# Side-chain chemistry at a nanobody interface with a YokU family protein

The site on this YokU family protein from Bacillales poses a mixed chemical problem: acidic side chains, which are costly to remove from water, lie among aromatic and aliphatic ones, which favor burial. A binder must accommodate both across strands, loops and a helix.

Target sequence: MTVQCAWCEEEKAVETTNTAYWELPDGTRSIEITHMPCISCSGCGMSYQEEEIIEEVETQLLLVDTKKLDESIRYDELLKVPRLLKRNYFKF

Starting nanobody: QLQLVESGGGLVQAGGSMRLSCAASRNIEYYEMGWHRQAPGKQRELVAKIYRNIYDFADSVKGRFTISRDNTKNTVYLQMNSLKVEDTAVYYCAARYREEYGAYWGQGTQVTVSS

Computed backbone of the complex, before any changes:
Amino acid sequence: MTVQCAWCEEEKAVETTNTAYWELPDGTRSIEITHMPCISCSGCGMSYQEEEIIEEVETQLLLVDTKKLDESIRYDELLKVPRLLKRNYFKF
Amino acid sequence: QLQLVESGGGLVQAGGSMRLSCAASRNIEYYEMGWHRQAPGKQRELVAKIYRNIYDFADSVKGRFTISRDNTKNTVYLQMNSLKVEDTAVYYCAARYREEYGAYWGQGTQVTVSS
């Protein structure tokens, strides 16, 4: 149902999905991530992802072989891409 | 308090280009920054947004507009190309500190695209 929008603070937002453009960590290109969980507000027109979703995708992108990613990929498929198996994983 | 001041608006012919600037009164590194627009009688709508490595655009401007930020100048830019009459609106810069509720809005700058 409706939730409070983080931008305009009105109870006119809904949980849905959208498409986001994401610059890869190496800066070489951007990819399209479709079906991203998002909040979409009919009051102010903003569409945004919550911080937890953003952090999840950022972590995945740091750990996969981004050279093999398609230019467009679904959010749930991106999370299933095998991570590079290295002894010194990025740990923060 | 974060203050946002838009500039760069004005009159431009269809097919033309224009660059809007949004100057912030303090560091914007941890802010989600966006441009919205509102034409007379219409609801405010998102035009473009930039946060960290993520950016988004309204479908109506994809391929024509780009957004960028310069953290050293506390400024966000909206480059508008191939302008159409339907792009006529007041353009507002907006910013939200990550994870917080509430956004700061500028006073707006008028963009008028003539045929």

Numbering is sequential along each chain and follows no antibody scheme; CDR1 to CDR3 are the nanobody's variable loops. All structures and effects on binding described here come from computation, with no experiment behind them. Each round modifies the running best, initially the starting nanobody, and is compared with it.

## Round 1: G102N

G102, in CDR3, forms a backbone hydrogen bond with target A6. With asparagine in its place, computed binding goes down. N102 only grazes target A6 and E9, and the bond disappears, as does the neighboring one between binder A103 and target W7. This backbone pairing probably depends on glycine's small size or flexibility.

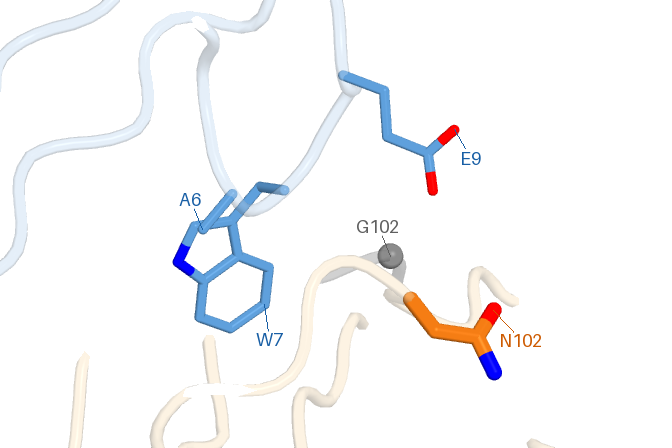
G102N near target A6, W7 and E9, with the old side chain gray, the new one orange and target residues blue. Throughout, dashed lines are the polar contacts of just the one model drawn; the discussion ignores those that don't recur across predictions.

## Round 2: Y51L and A94L

In CDR2, Y51 hydrogen-bonds to target E51 and lies against target E51 and I54; in CDR3, A94 touches target W7. Changing both to leucine leaves the ranking about level. L51 loses the bond and only brushes target I54, while L94 stays on W7. New hydrogen bonds from binder H36 and K49 to the target backbone may compensate.

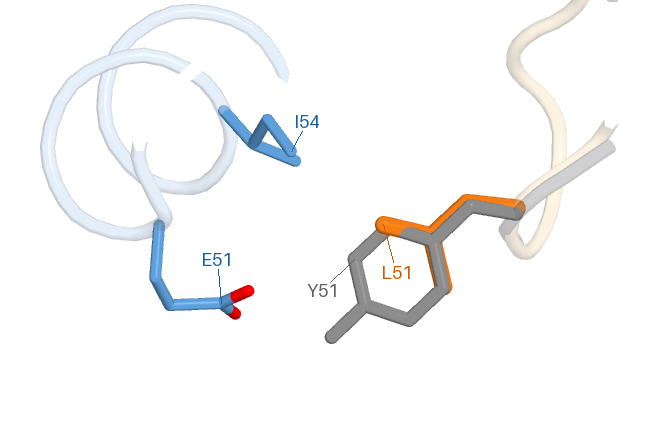
Y51L beside target E51 and I54.

## Round 3: Y101R

The CDR3 residue Y101 rests on target loop residues Q4, C5 and A6. Arginine here is computed to be roughly neutral. It contacts target E9 instead, suggesting that one loop contact can stand in for another.

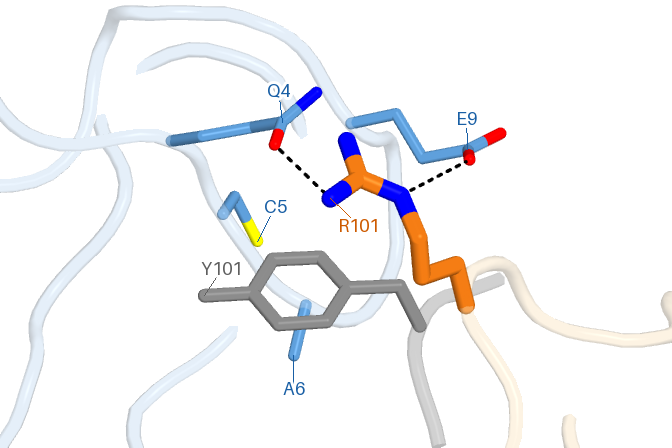
Y101R with target Q4, C5, A6 and E9.

## Round 4: Y55F and G102L

Y55, in CDR2, meets target Y21 through packing and a backbone hydrogen bond, while G102 bonds to target A6. The double substitution ranks lower. F55 keeps its backbone bond, but L102 lies against target E9 and the CDR3 bonds to A6 and W7 vanish. The resemblance to round 1 implicates position 102, although Y55F may contribute.

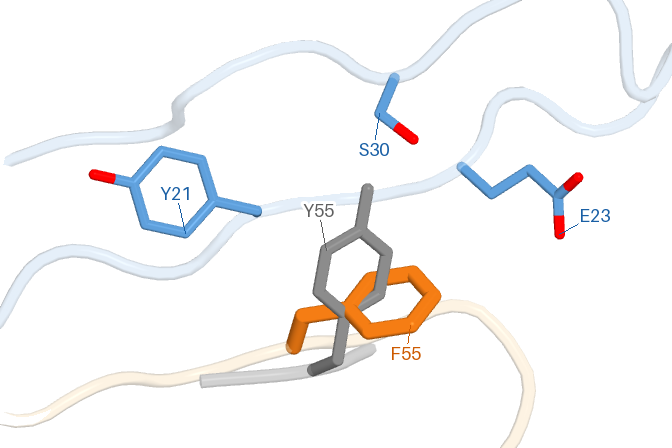
Y55F near target Y21, E23 and S30.

## Round 5: E32D

E32, in CDR1, leans on target W7. Shortening it to aspartate leaves computed binding essentially unchanged. D32 still reaches the tryptophan, so the extra methylene seems dispensable. The starting nanobody remains the running best.

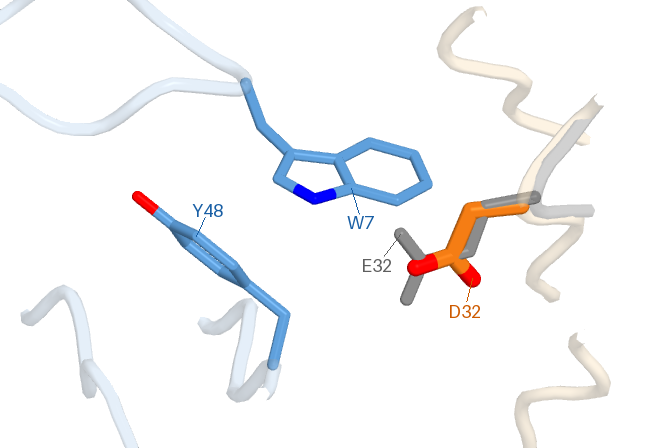
E32D beside target W7 and Y48.

## Round 6: I54M

The binder's I54, in CDR2, sits against target W22 and I54. Methionine is predicted to improve binding, and this design becomes the running best. M54 retains both partners and adds target A20 and Q49, while binder N53 settles against W22. A longer, unbranched side chain plausibly fits better between strand and helix.

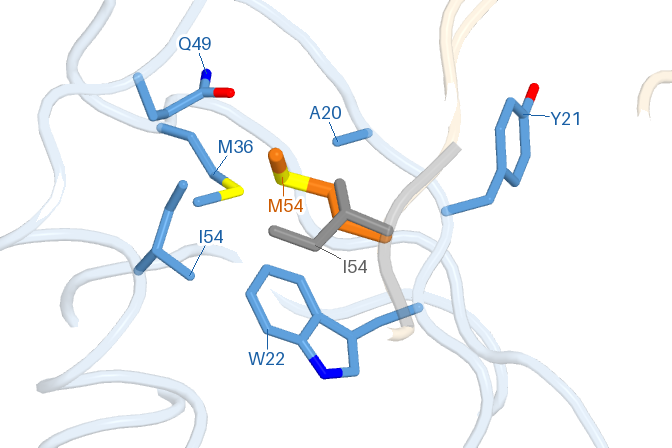
I54M among target A20, Y21, W22, M36, Q49 and I54.

## Round 7: R98E and E100G

Within CDR3, R98 makes only glancing contact with target E51, and E100 with target A6. Replacing them together is computed to be unfavorable. E98 brings a negative charge near E51, and G100 remains marginal. Repulsion is a likely cause, though glycine may also loosen the loop.

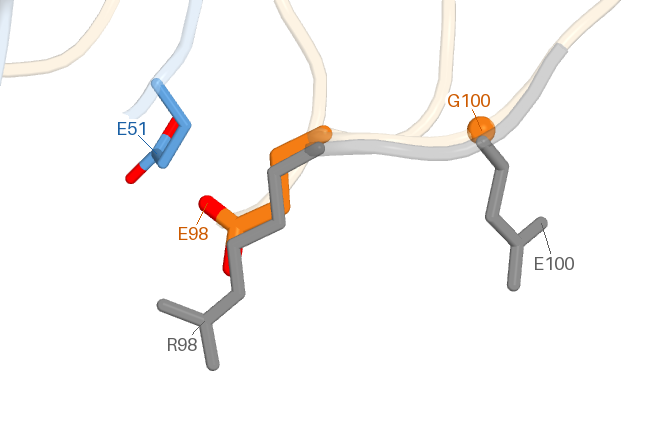
R98E and E100G with target E51.

## Round 8: Y30N and Y55R

Y30, in CDR1, has no lasting target contact. Binder Y55 now touches target Y21 and S30, hydrogen-bonding to S30 and to the Y21 backbone. With both substitutions, computed binding goes up, and both are carried forward. N30 remains unengaged, whereas R55 keeps the backbone bond and forms a salt bridge with target E23. That charge pairing is the likelier explanation, but neither change is tested alone.

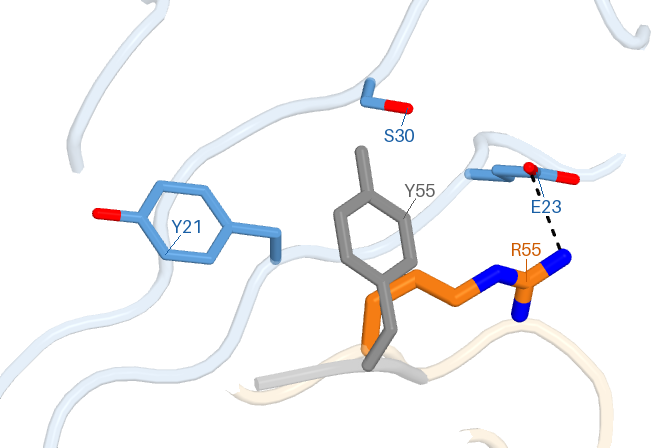
Y55R near target Y21, E23 and S30.

## Round 9: M33V

M33, in CDR1, makes no persistent contact with the target. The valine variant ranks about the same. V33 merely skims target W7, probably too lightly to matter, and binder H36 loses a hydrogen bond to the backbone of target C44.

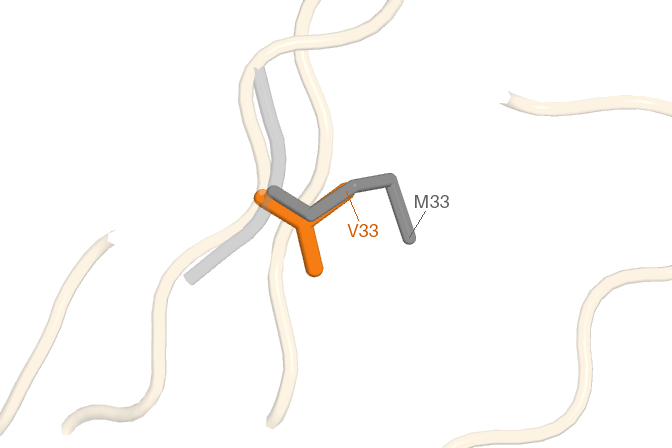
M33V, with no target residue near enough to draw.

## Round 10: E29A

E29 is another CDR1 residue without a regular target partner. Truncation to alanine has no appreciable effect on computed binding. A29 is equally uninvolved, consistent with a position outside the interface.

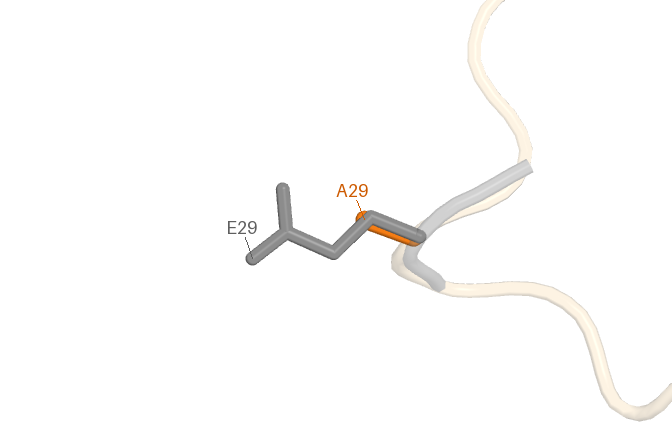
E29A, with no target residue within drawing range.

## Round 11: R96W

R96, in CDR3, lies against target A6 and W7. Tryptophan is predicted to impair binding. W96 keeps both contacts and adds target Y48, which binder K49 ceases to touch. The rigid ring may crowd its neighbors, or the acidic target may favor the positive charge; the contacts do not settle this.

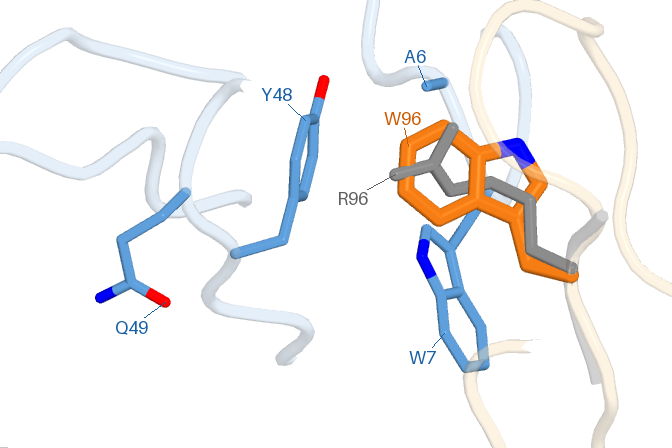
R96W among target A6, W7, Y48 and Q49.

## Round 12: E99P

The CDR3 residue E99 touches target E51, with its charge close to both E51 and E55 on the target helix. Proline leaves the ranking much as it is. P99 has no stable target contact, so relief of repulsion may be offset by lost packing, including that of binder Y51 against E51.

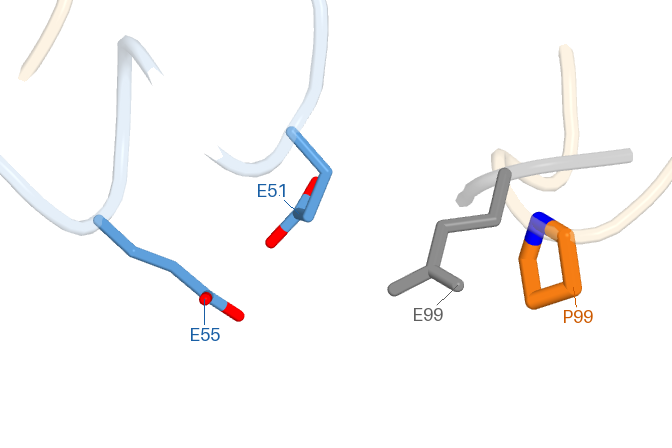
E99P near target E51 and E55.

## Round 13: D56V

D56, in CDR2, hydrogen-bonds to target N18. The valine variant ranks higher and becomes the running best. V56 gives up that bond and rests against target A20. A small nonpolar group probably suits the alanine better than a carboxylate does, and valine's preference for extended backbones may support the adjacent strand pairing.

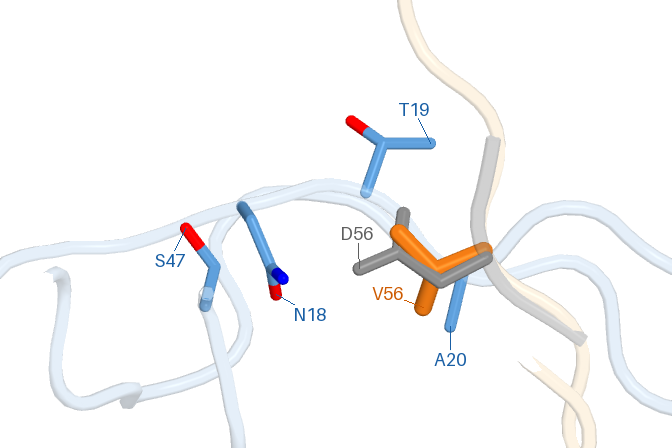
D56V with target N18, T19, A20 and S47.

## Round 14: E32D

Binder E32, still against target W7, is shortened again in the new background. Computed binding stays about level. D32 keeps its contact, and binder K49 gains packing with target W7 and Y48, while R55 loses its salt bridge to target E23. These shifts may cancel.

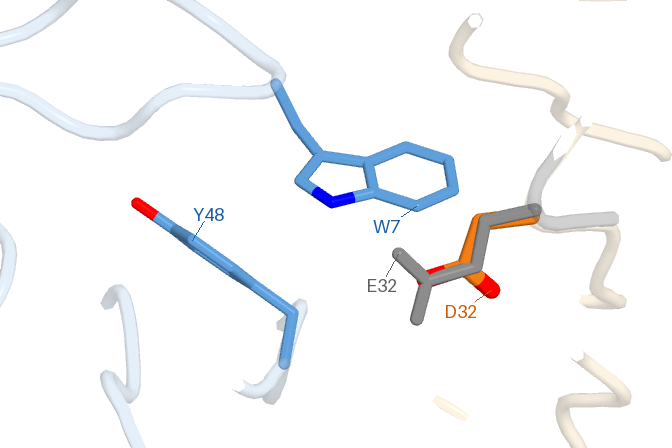
E32D shown with target W7 and Y48.

## Round 15: K49D and F57V

In CDR2, K49 touches target M46 and hydrogen-bonds to the backbone of target S47, while F57 lies on target Y21. The pair of substitutions is computed to be about neutral. D49 retains only M46, and V57 disengages. Binder K62 may compensate through a new hydrogen bond to Y21 and a salt bridge with the target's E32.

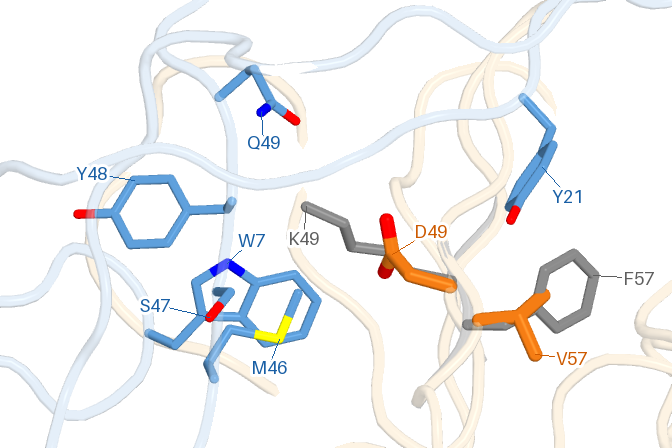
K49D and F57V with target W7, Y21, M46, S47, Y48 and Q49.

## Round 16: Y101R and A103Y

In CDR3, Y101 covers target Q4, C5 and A6, and A103 meets target W7 through packing and a backbone hydrogen bond. When both are replaced, computed binding goes down. R101 shifts to target E9, and Y103 touches target W7 and C8 but loses the backbone bond. Because Y101R alone is neutral in round 3, albeit in an earlier background, bulk at position 103 is the probable cause.

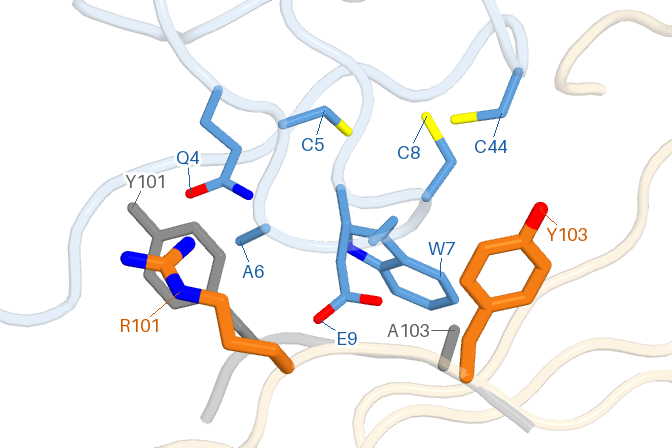
Y101R and A103Y with target Q4 through E9 and C44.

## The design with Y30N, I54M, Y55R and D56V

The overall best is the design from round 13, which also carries the substitutions of rounds 6 and 8. It ranks far higher than the starting nanobody, and its interface is predicted with confidence.

Final sequence: QLQLVESGGGLVQAGGSMRLSCAASRNIENYEMGWHRQAPGKQRELVAKIYRNMRVFADSVKGRFTISRDNTKNTVYLQMNSLKVEDTAVYYCAARYREEYGAYWGQGTQVTVSS

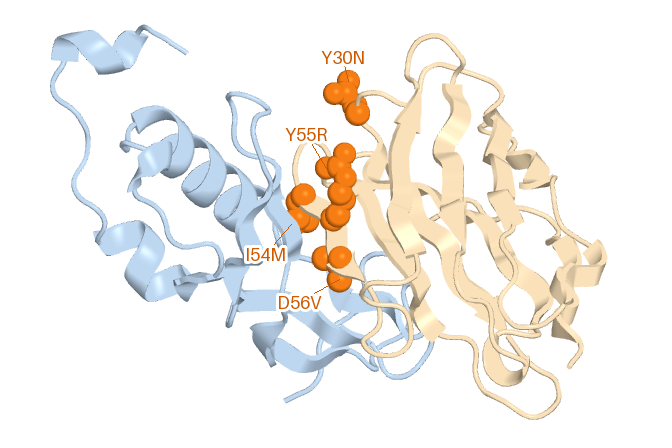
The whole final complex, with the target pale blue, the binder pale orange and side chains that differ from the start as orange spheres.

## What this target wants from a binder

The predictions favor a CDR2 whose backbone pairs with target Y21 and E23 through binder positions 55 and 53. Around this pairing, they favor a flexible hydrophobic side chain at 54, a small nonpolar one at 56 and, less certainly, a positive one at 55. Binder Y51 and R52 meet the acidic helix, and framework H36 and L46 cover target M46, although none is tested alone.

In CDR3, the models favor glycine at 102 and alanine at 103, preserving backbone bonds to target A6 and W7, and arginine over tryptophan at 96. Larger residues at 102 and probably 103 are best avoided, as is acid at 98 combined with glycine at 100. The substitutions tried at binder positions 29, 32, 33 and 99, and Y101R alone, are tolerated but bring no predicted gain.